# A minibinder interface on an alkyl hydroperoxide reductase subunit C domain

The starting design is a helical minibinder of 77 residues. It sits against a largely loop-built surface of its target, an alkyl hydroperoxide reductase subunit C/thiol-specific antioxidant domain-containing protein from Pseudomonadota. All structures and binding effects described here are computed, and none is measured.

Target sequence: MKPVAPELQVAAWLNTARPLSMAQLRGKVVAIYAFQMLCPGCVSHGIPQAKTIRTTFPEQDVAVIGLHSVFEHHDVMTRAALEAFVHEYRIDFPVAIDQPSAHGPIPLTMENYQLRGTPTLLLIDRQGRLRASHFGRADDMHVGALIAQLVAEAATQAVQCDDTACSIR

Starting binder sequence: DEEEEEEMENLFLELASLVARGKMTKEEAKELAEEEFGDFEEEFNYFFNNADELYDKYGYMSYYAQKKLEELRAAKQ

Modelled complex:
Amino acid sequence: MKPVAPELQVAAWLNTARPLSMAQLRGKVVAIYAFQMLCPGCVSHGIPQAKTIRTTFPEQDVAVIGLHSVFEHHDVMTRAALEAFVHEYRIDFPVAIDQPSAHGPIPLTMENYQLRGTPTLLLIDRQGRLRASHFGRADDMHVGALIAQLVAEAATQAVQCDDTACSIR
Amino acid sequence: DEEEEEEMENLFLELASLVARGKMTKEEAKELAEEEFGDFEEEFNYFFNNADELYDKYGYMSYYAQKKLEELRAAKQ
């Protein structure tokens, strides 16, 4: 059994009417791109790949989320800068601002997912289990094949148990 | 195998990125790479002698490698 992906710890959301959660996204494959707007590999590879995933797979099957996990250049990678970046780079999928830590440079979601840096692609299956965490450049065909495999997997219904019985909700 | 080679390549790109950014010396990068994977002289020469070009192409930002560098420098004090 692959581990259940932690909830995102988010300071704010862009490009979505309501905050999203891993619990709400159960039943969909979730592709999360951790990025920093000043990260060259994020601009040249990660964000274009996220856009390709979004246009390749139906939204009912795959949710794409950007996660702005700032661990360098904190003074310039502000919310206002991110809003401009998202607009100018034509990012239309939801973008979460990773919650800054009060105690160090690493934001909370980056810490909980043990991210090494940016860009990072996280793939979470329909059951909410973390199936891939890939730091760096990932081949489009390999990523697409893996997502297609995860999409084809059946969602497991939640099972509820008390002392004597289990039921499906 | 392929999974182990991919992990090694990503680490070398992480370290090369820090060398290109002027945050780490080539000597420090080699030491950290050897600590993790042993001696891969040909790969070391490729990644660390071409760090600027690799950073222009891949552009990784690695917190993990910065943390390992801090540990390396602290151990030498």

The binder's loop between helices 3 and 4, residues 59 to 62, lies across target C39, G41, T118 and F135 to R137. Helix 3 approaches target P40, while helix 4 meets target F71, I106, M110 and R116. From helix 1, binder E14 and R21 form salt bridges with target R116 and E72, respectively. Each variant is built on the best design so far, called the baseline, and compared with it.

## The loop between helices 3 and 4

The first replacement, G59A, adds a methyl group to a loop residue whose backbone hydrogen-bonds to that of target G41. Relative to the baseline, predicted binding is worse, and glycine stays. The variant has no reliable placement on the target. Glycine may provide a backbone conformation or a closeness of approach that a side chain hinders.

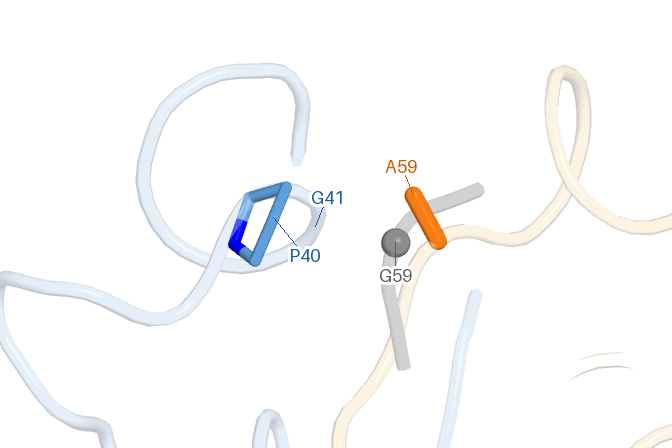
G59A near target P40 and G41, with the old residue in gray, the new one in orange and the target's residues in blue. Dashes in these pictures mark polar contacts in a single prediction; the discussion ignores those that don't recur across predictions.

M61I alters a loop methionine that rests against target C39 and E72 and shares a backbone hydrogen bond with target T118. The replacement appears beneficial to predicted binding, and this variant becomes the baseline. Isoleucine keeps the T118 bond and the C39 contact, and meets target P40 and F71 in place of E72, although binder Q66 loses its hydrogen bond to E72. A compact, branched side chain may fit this nonpolar patch better than flexible methionine.

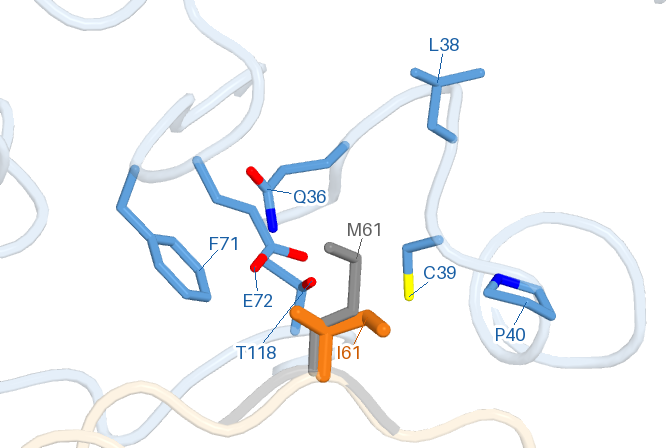
M61I among target C39, P40, F71, E72 and T118.

## Contacts from helices 1 and 4 and the adjoining loop

R21S shortens the helix 1 arginine that forms a salt bridge with target E72. In its presence, modelled binding appears greatly diminished, so the baseline stands. No dependable complex emerges, plausibly because serine has neither the reach nor the charge to pair with the glutamate.

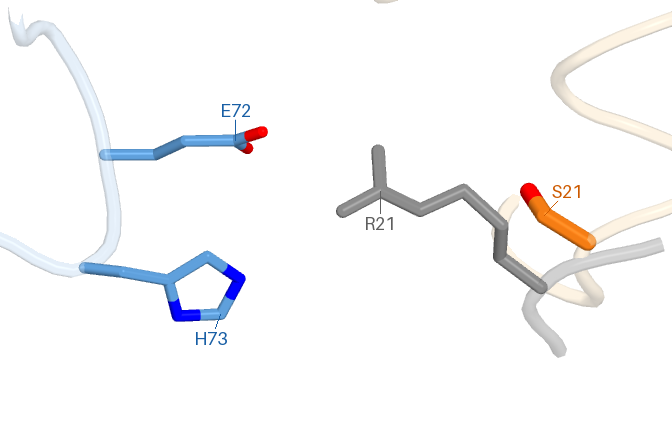
R21S near target E72 and H73.

Y63D replaces a helix 4 tyrosine that lies against target F71, I106 and M110 and hydrogen-bonds through its backbone to that of target R116. This change within the binding region strongly disfavors predicted binding and is discarded. The variant's position on the target is uncertain. Aspartate probably leaves the hydrophobic patch uncovered while bringing a charge where it is poorly solvated.

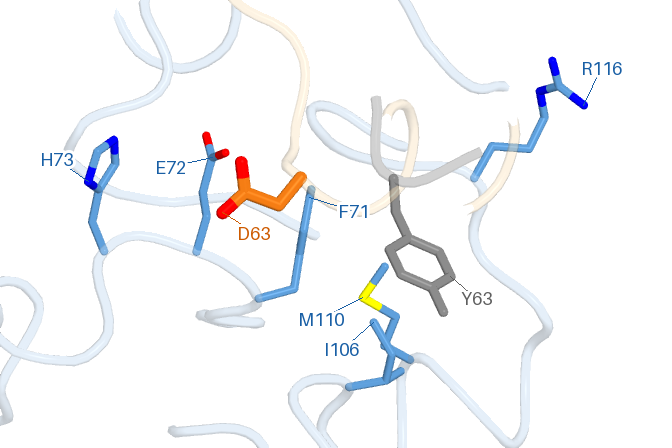
Y63D laid onto the baseline's pose, near target F71, I106, M110 and R116.

Y60I and S62Q arrive together in the loop. Binder Y60 lies along target F135, G136 and R137 and hydrogen-bonds to the R137 backbone, while binder S62 touches F135. The pair is predicted to be far worse than the baseline, and neither replacement is kept. The model gives no trustworthy arrangement. Lost tyrosine contacts or crowding by glutamine could be responsible, and this variant cannot separate them.

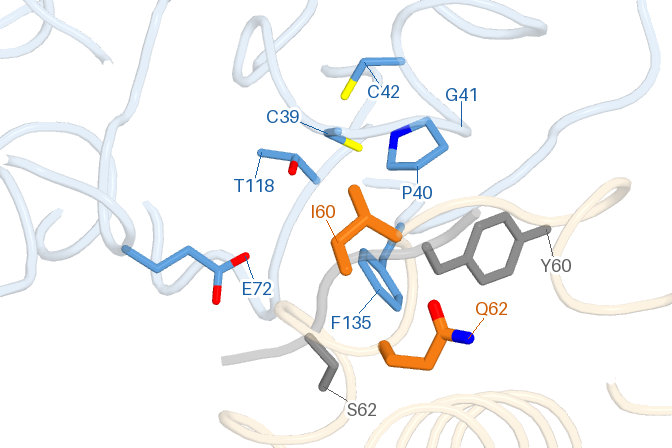
Y60I and S62Q laid onto the baseline's pose, near target C39, P40, G41, T118 and F135.

N10Q lengthens a helix 1 asparagine that hydrogen-bonds to the backbone of target F135 in the starting design but only grazes that residue in the baseline. It appears to benefit predicted binding and joins M61I in the new baseline. Glutamine makes the hydrogen bond to the F135 backbone, suggesting that its extra methylene brings the amide within easier reach of the target's strand.

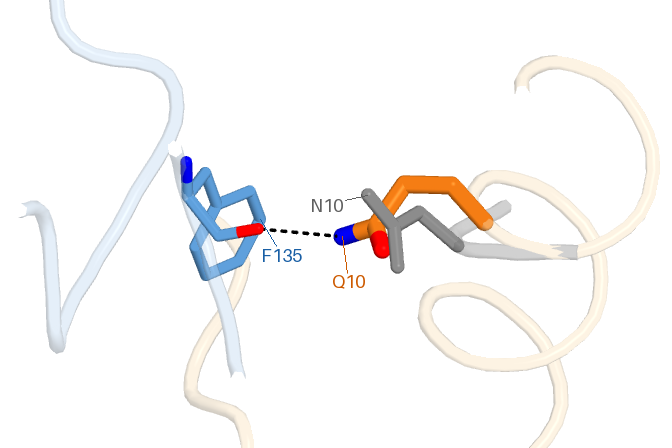
N10Q beside target F135.

## The surface around target R137

K57E reverses the charge of a helix 3 lysine that only brushes target R137. With glutamate present, computed binding appears sharply diminished, and lysine is retained. The variant cannot be placed reliably. The contacts do not explain this, since an acid might be expected to suit a neighboring arginine.

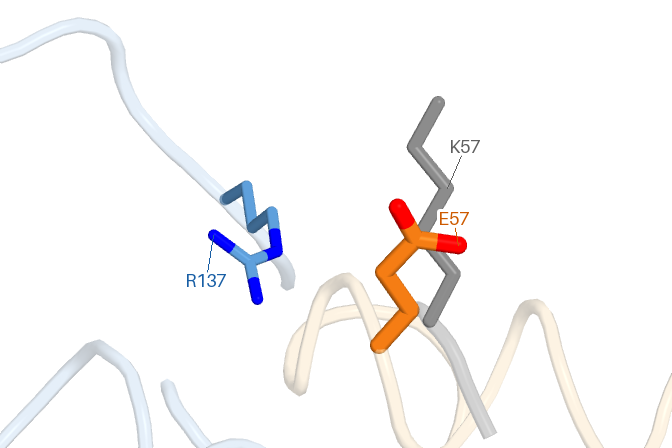
K57E laid onto the baseline's pose, near target R137.

Y60D and Y64G remove the loop tyrosine lying along target F135 to R137 and the helix 4 tyrosine that engages target R116 through packing and a backbone hydrogen bond. Together they strongly disfavor modelled binding, leaving the baseline unchanged. No convincing complex is obtained. Both sacrifice packing surface, and glycine may also loosen helix 4, but their separate effects are unknown.

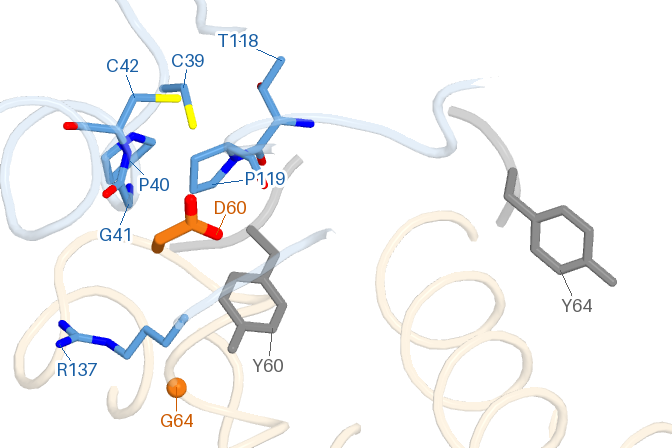
Y60D and Y64G laid onto the baseline's pose, near target C39, P40, G41, T118, P119 and R137.

K57D puts a shorter acid in place of the lysine at the margin of target R137. Its predicted binding is far worse than the baseline's, and it is dropped. Again the placement is unresolved. Both acids add negative charge to an already acidic binder, which could matter, but the faint original contact offers no explanation.

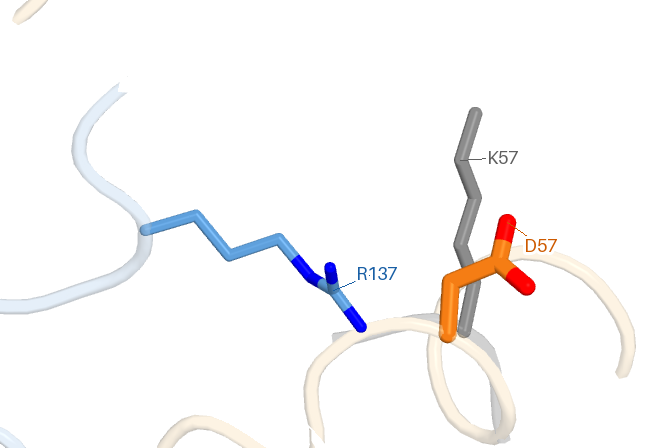
K57D laid onto the baseline's pose, near target R137.

## The surface around target P40, F71 and E72

I61L changes the loop isoleucine touching target C39, P40 and F71, while Y64W enlarges the aromatic ring beside target R116. The combination appears inconsequential for predicted binding and is not adopted. Leucine keeps C39, F71 and the backbone bond to target T118 but loses P40. Tryptophan preserves the tyrosine's interactions with R116, and binder Q66 regains its hydrogen bond to target E72. Both replacements may be conservative enough to be tolerated, although opposing effects could cancel.

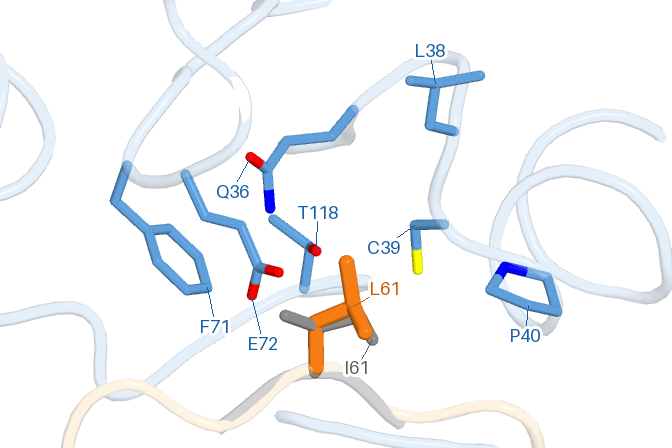
I61L among target C39, P40, F71, E72 and T118.

I61H brings a polar ring to the same isoleucine site against target C39, P40 and F71. In its presence, modelled binding appears essentially unaffected, so isoleucine remains. Histidine keeps C39, P40 and the T118 backbone bond, and trades F71 for packing and a hydrogen bond with target E72. Binder Y63 also gains contact with target P105. These gains may roughly balance the lost nonpolar contact.

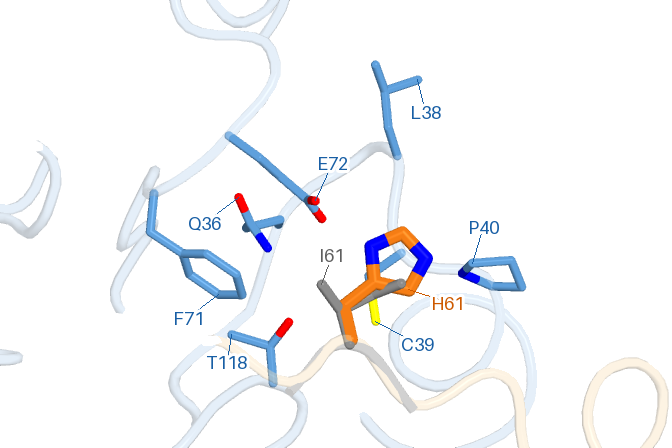
I61H among target C39, P40, F71, E72 and T118.

R21N substitutes a neutral amide for the arginine paired with target E72. The change strongly disfavors predicted binding and is not carried forward. As with serine, no reliable complex results. Hydrogen-bonding capacity alone thus seems insufficient without arginine's length and positive charge.

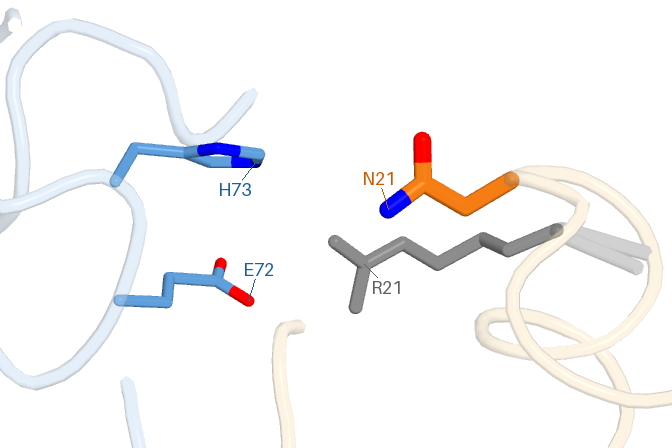
R21N near target E72 and H73.

G59Q gives a long polar side chain to the loop glycine bonded to the backbone of target G41. Against the baseline, computed binding is far worse, and glycine is kept. Glutamine preserves that bond, touches target P40 and hydrogen-bonds to target S44. However, binder Y55 loses P40, and binder Y60 loses its packing and hydrogen bond with target R137. Accommodating a side chain here seems to disturb neighboring interactions, consistent with the alanine result.

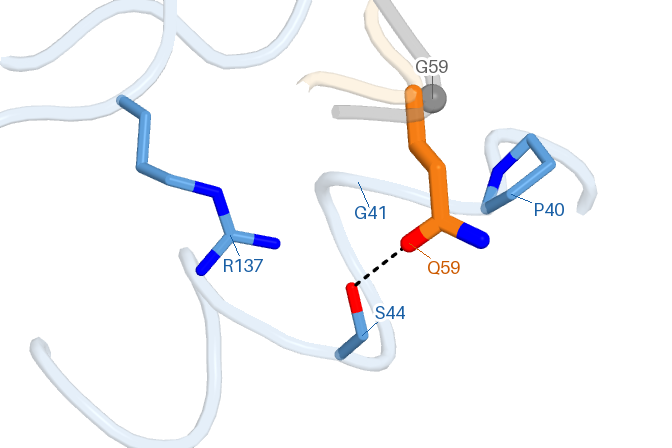
G59Q near target P40, G41, S44 and R137.

## The loop and its flanking helices

E14G removes the helix 1 glutamate that forms a salt bridge with target R116 and touches target F135. Alongside it, I61M restores methionine where isoleucine meets target C39, P40 and F71. The pair appears detrimental to predicted binding, and the baseline holds. Glycine makes no persistent target contact, and methionine loses P40 while keeping C39, F71 and the T118 backbone bond. Binder Q10 gains packing with F135, and binder Q66 touches and hydrogen-bonds to target E72. The missing salt bridge may contribute, but methionine has already compared unfavorably with isoleucine, so the loss cannot be assigned to E14G alone.

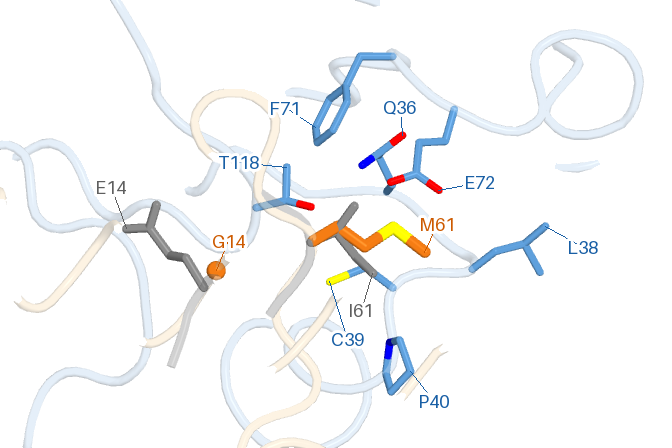
I61M, from the variant that also carries E14G, among target C39, P40, F71, E72 and T118.

K57H places a mostly neutral ring at the lysine that skims target R137. With histidine present, modelled binding appears much diminished, and the variant is set aside. It too lacks a dependable placement. All three replacements here remove a long, positively charged side chain, which may support the binder's own structure or charge balance, though the contacts leave this unexplained.

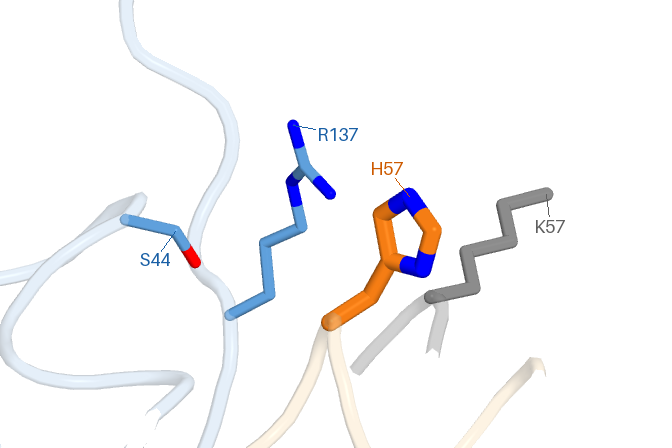
K57H near target S44 and R137.

Y60I and I61H combine two replacements seen earlier, altering the tyrosine along target F135 to R137 and the isoleucine against target C39, P40 and F71. This pairing within the binding loop favors predicted binding and becomes the baseline. Binder I60 touches only F135. Binder H61 again meets C39 and P40, contacts and hydrogen-bonds to target E72, and keeps the T118 backbone bond, while binder Y63 reaches target P105.

Since I61H alone is about neutral, Y60I appears helpful in its company. A smaller residue may let the loop settle better, although the contacts do not show why. The result also casts suspicion on S62Q in the earlier pairing with Y60I, albeit in a different background.

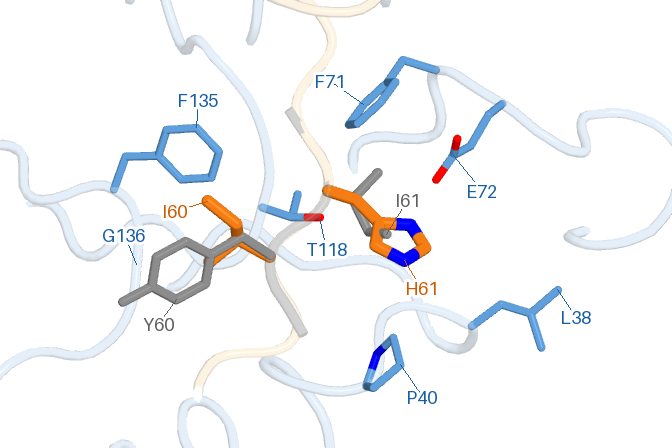
Y60I and I61H near target P40, F71, E72, T118, F135 and G136.

R21I and Y64E replace the arginine paired with target E72 and the tyrosine lying against target R116. The variant is predicted to bind far worse than the baseline and is not retained. Its placement is uncertain. Isoleucine cannot form the salt bridge, in keeping with the other losses at binder position 21, so the effect of glutamate at 64 remains unknown.

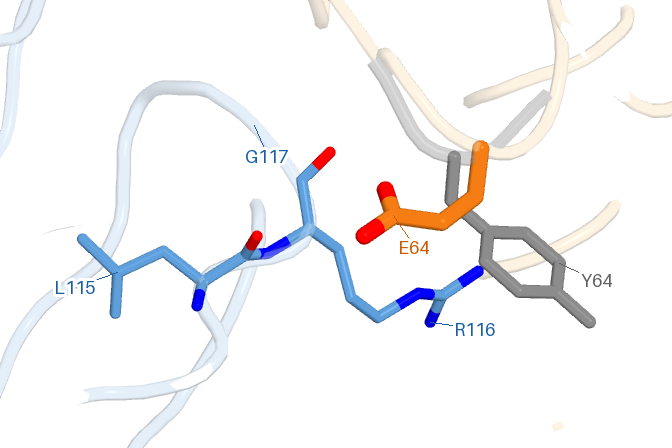
Y64E, from the variant that also carries R21I, near target L115, R116 and G117.

## The resulting interface

The best design differs from the start by N10Q, Y60I and M61H. It is predicted to bind far better, and its interface is modelled with confidence. The hydrogen bond from binder Q10 to target F135 is not among its steady contacts, so the lasting role of that replacement is uncertain.

Final binder sequence: DEEEEEEMEQLFLELASLVARGKMTKEEAKELAEEEFGDFEEEFNYFFNNADELYDKYGIHSYYAQKKLEELRAAKQ

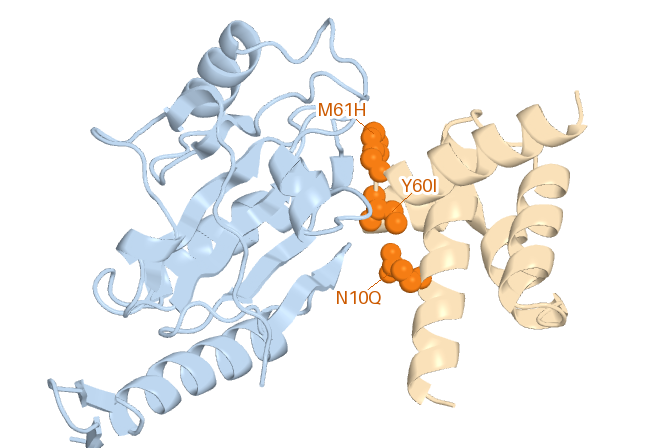
The whole final complex, with the target in pale blue, the binder in pale orange and the side chains that differ from the start as orange spheres.

The predictions favor a binder that makes backbone hydrogen bonds to target G41, T118 and R116 from its positions 59, 61, 63 and 64. In the binder's loop, they favor glycine at 59 and isoleucine or histidine at 61 against target C39 and P40. The best combination pairs H61, which also reaches target E72, with I60 against target F135. Small S62 is the safer choice beside them, although it is never varied alone.

On the binder's helices, the predictions favor a long cation at 21 for target E72, an aromatic ring at 63 for the patch around target F71, I106 and M110, and lysine at 57 despite its slight contact. With less certainty, they support glutamine at 10, and glutamate at 14 and an aromatic residue at 64 for target R116. They argue against alanine or glutamine at 59, short neutral residues at 21, aspartate at 63, and acids or histidine at 57.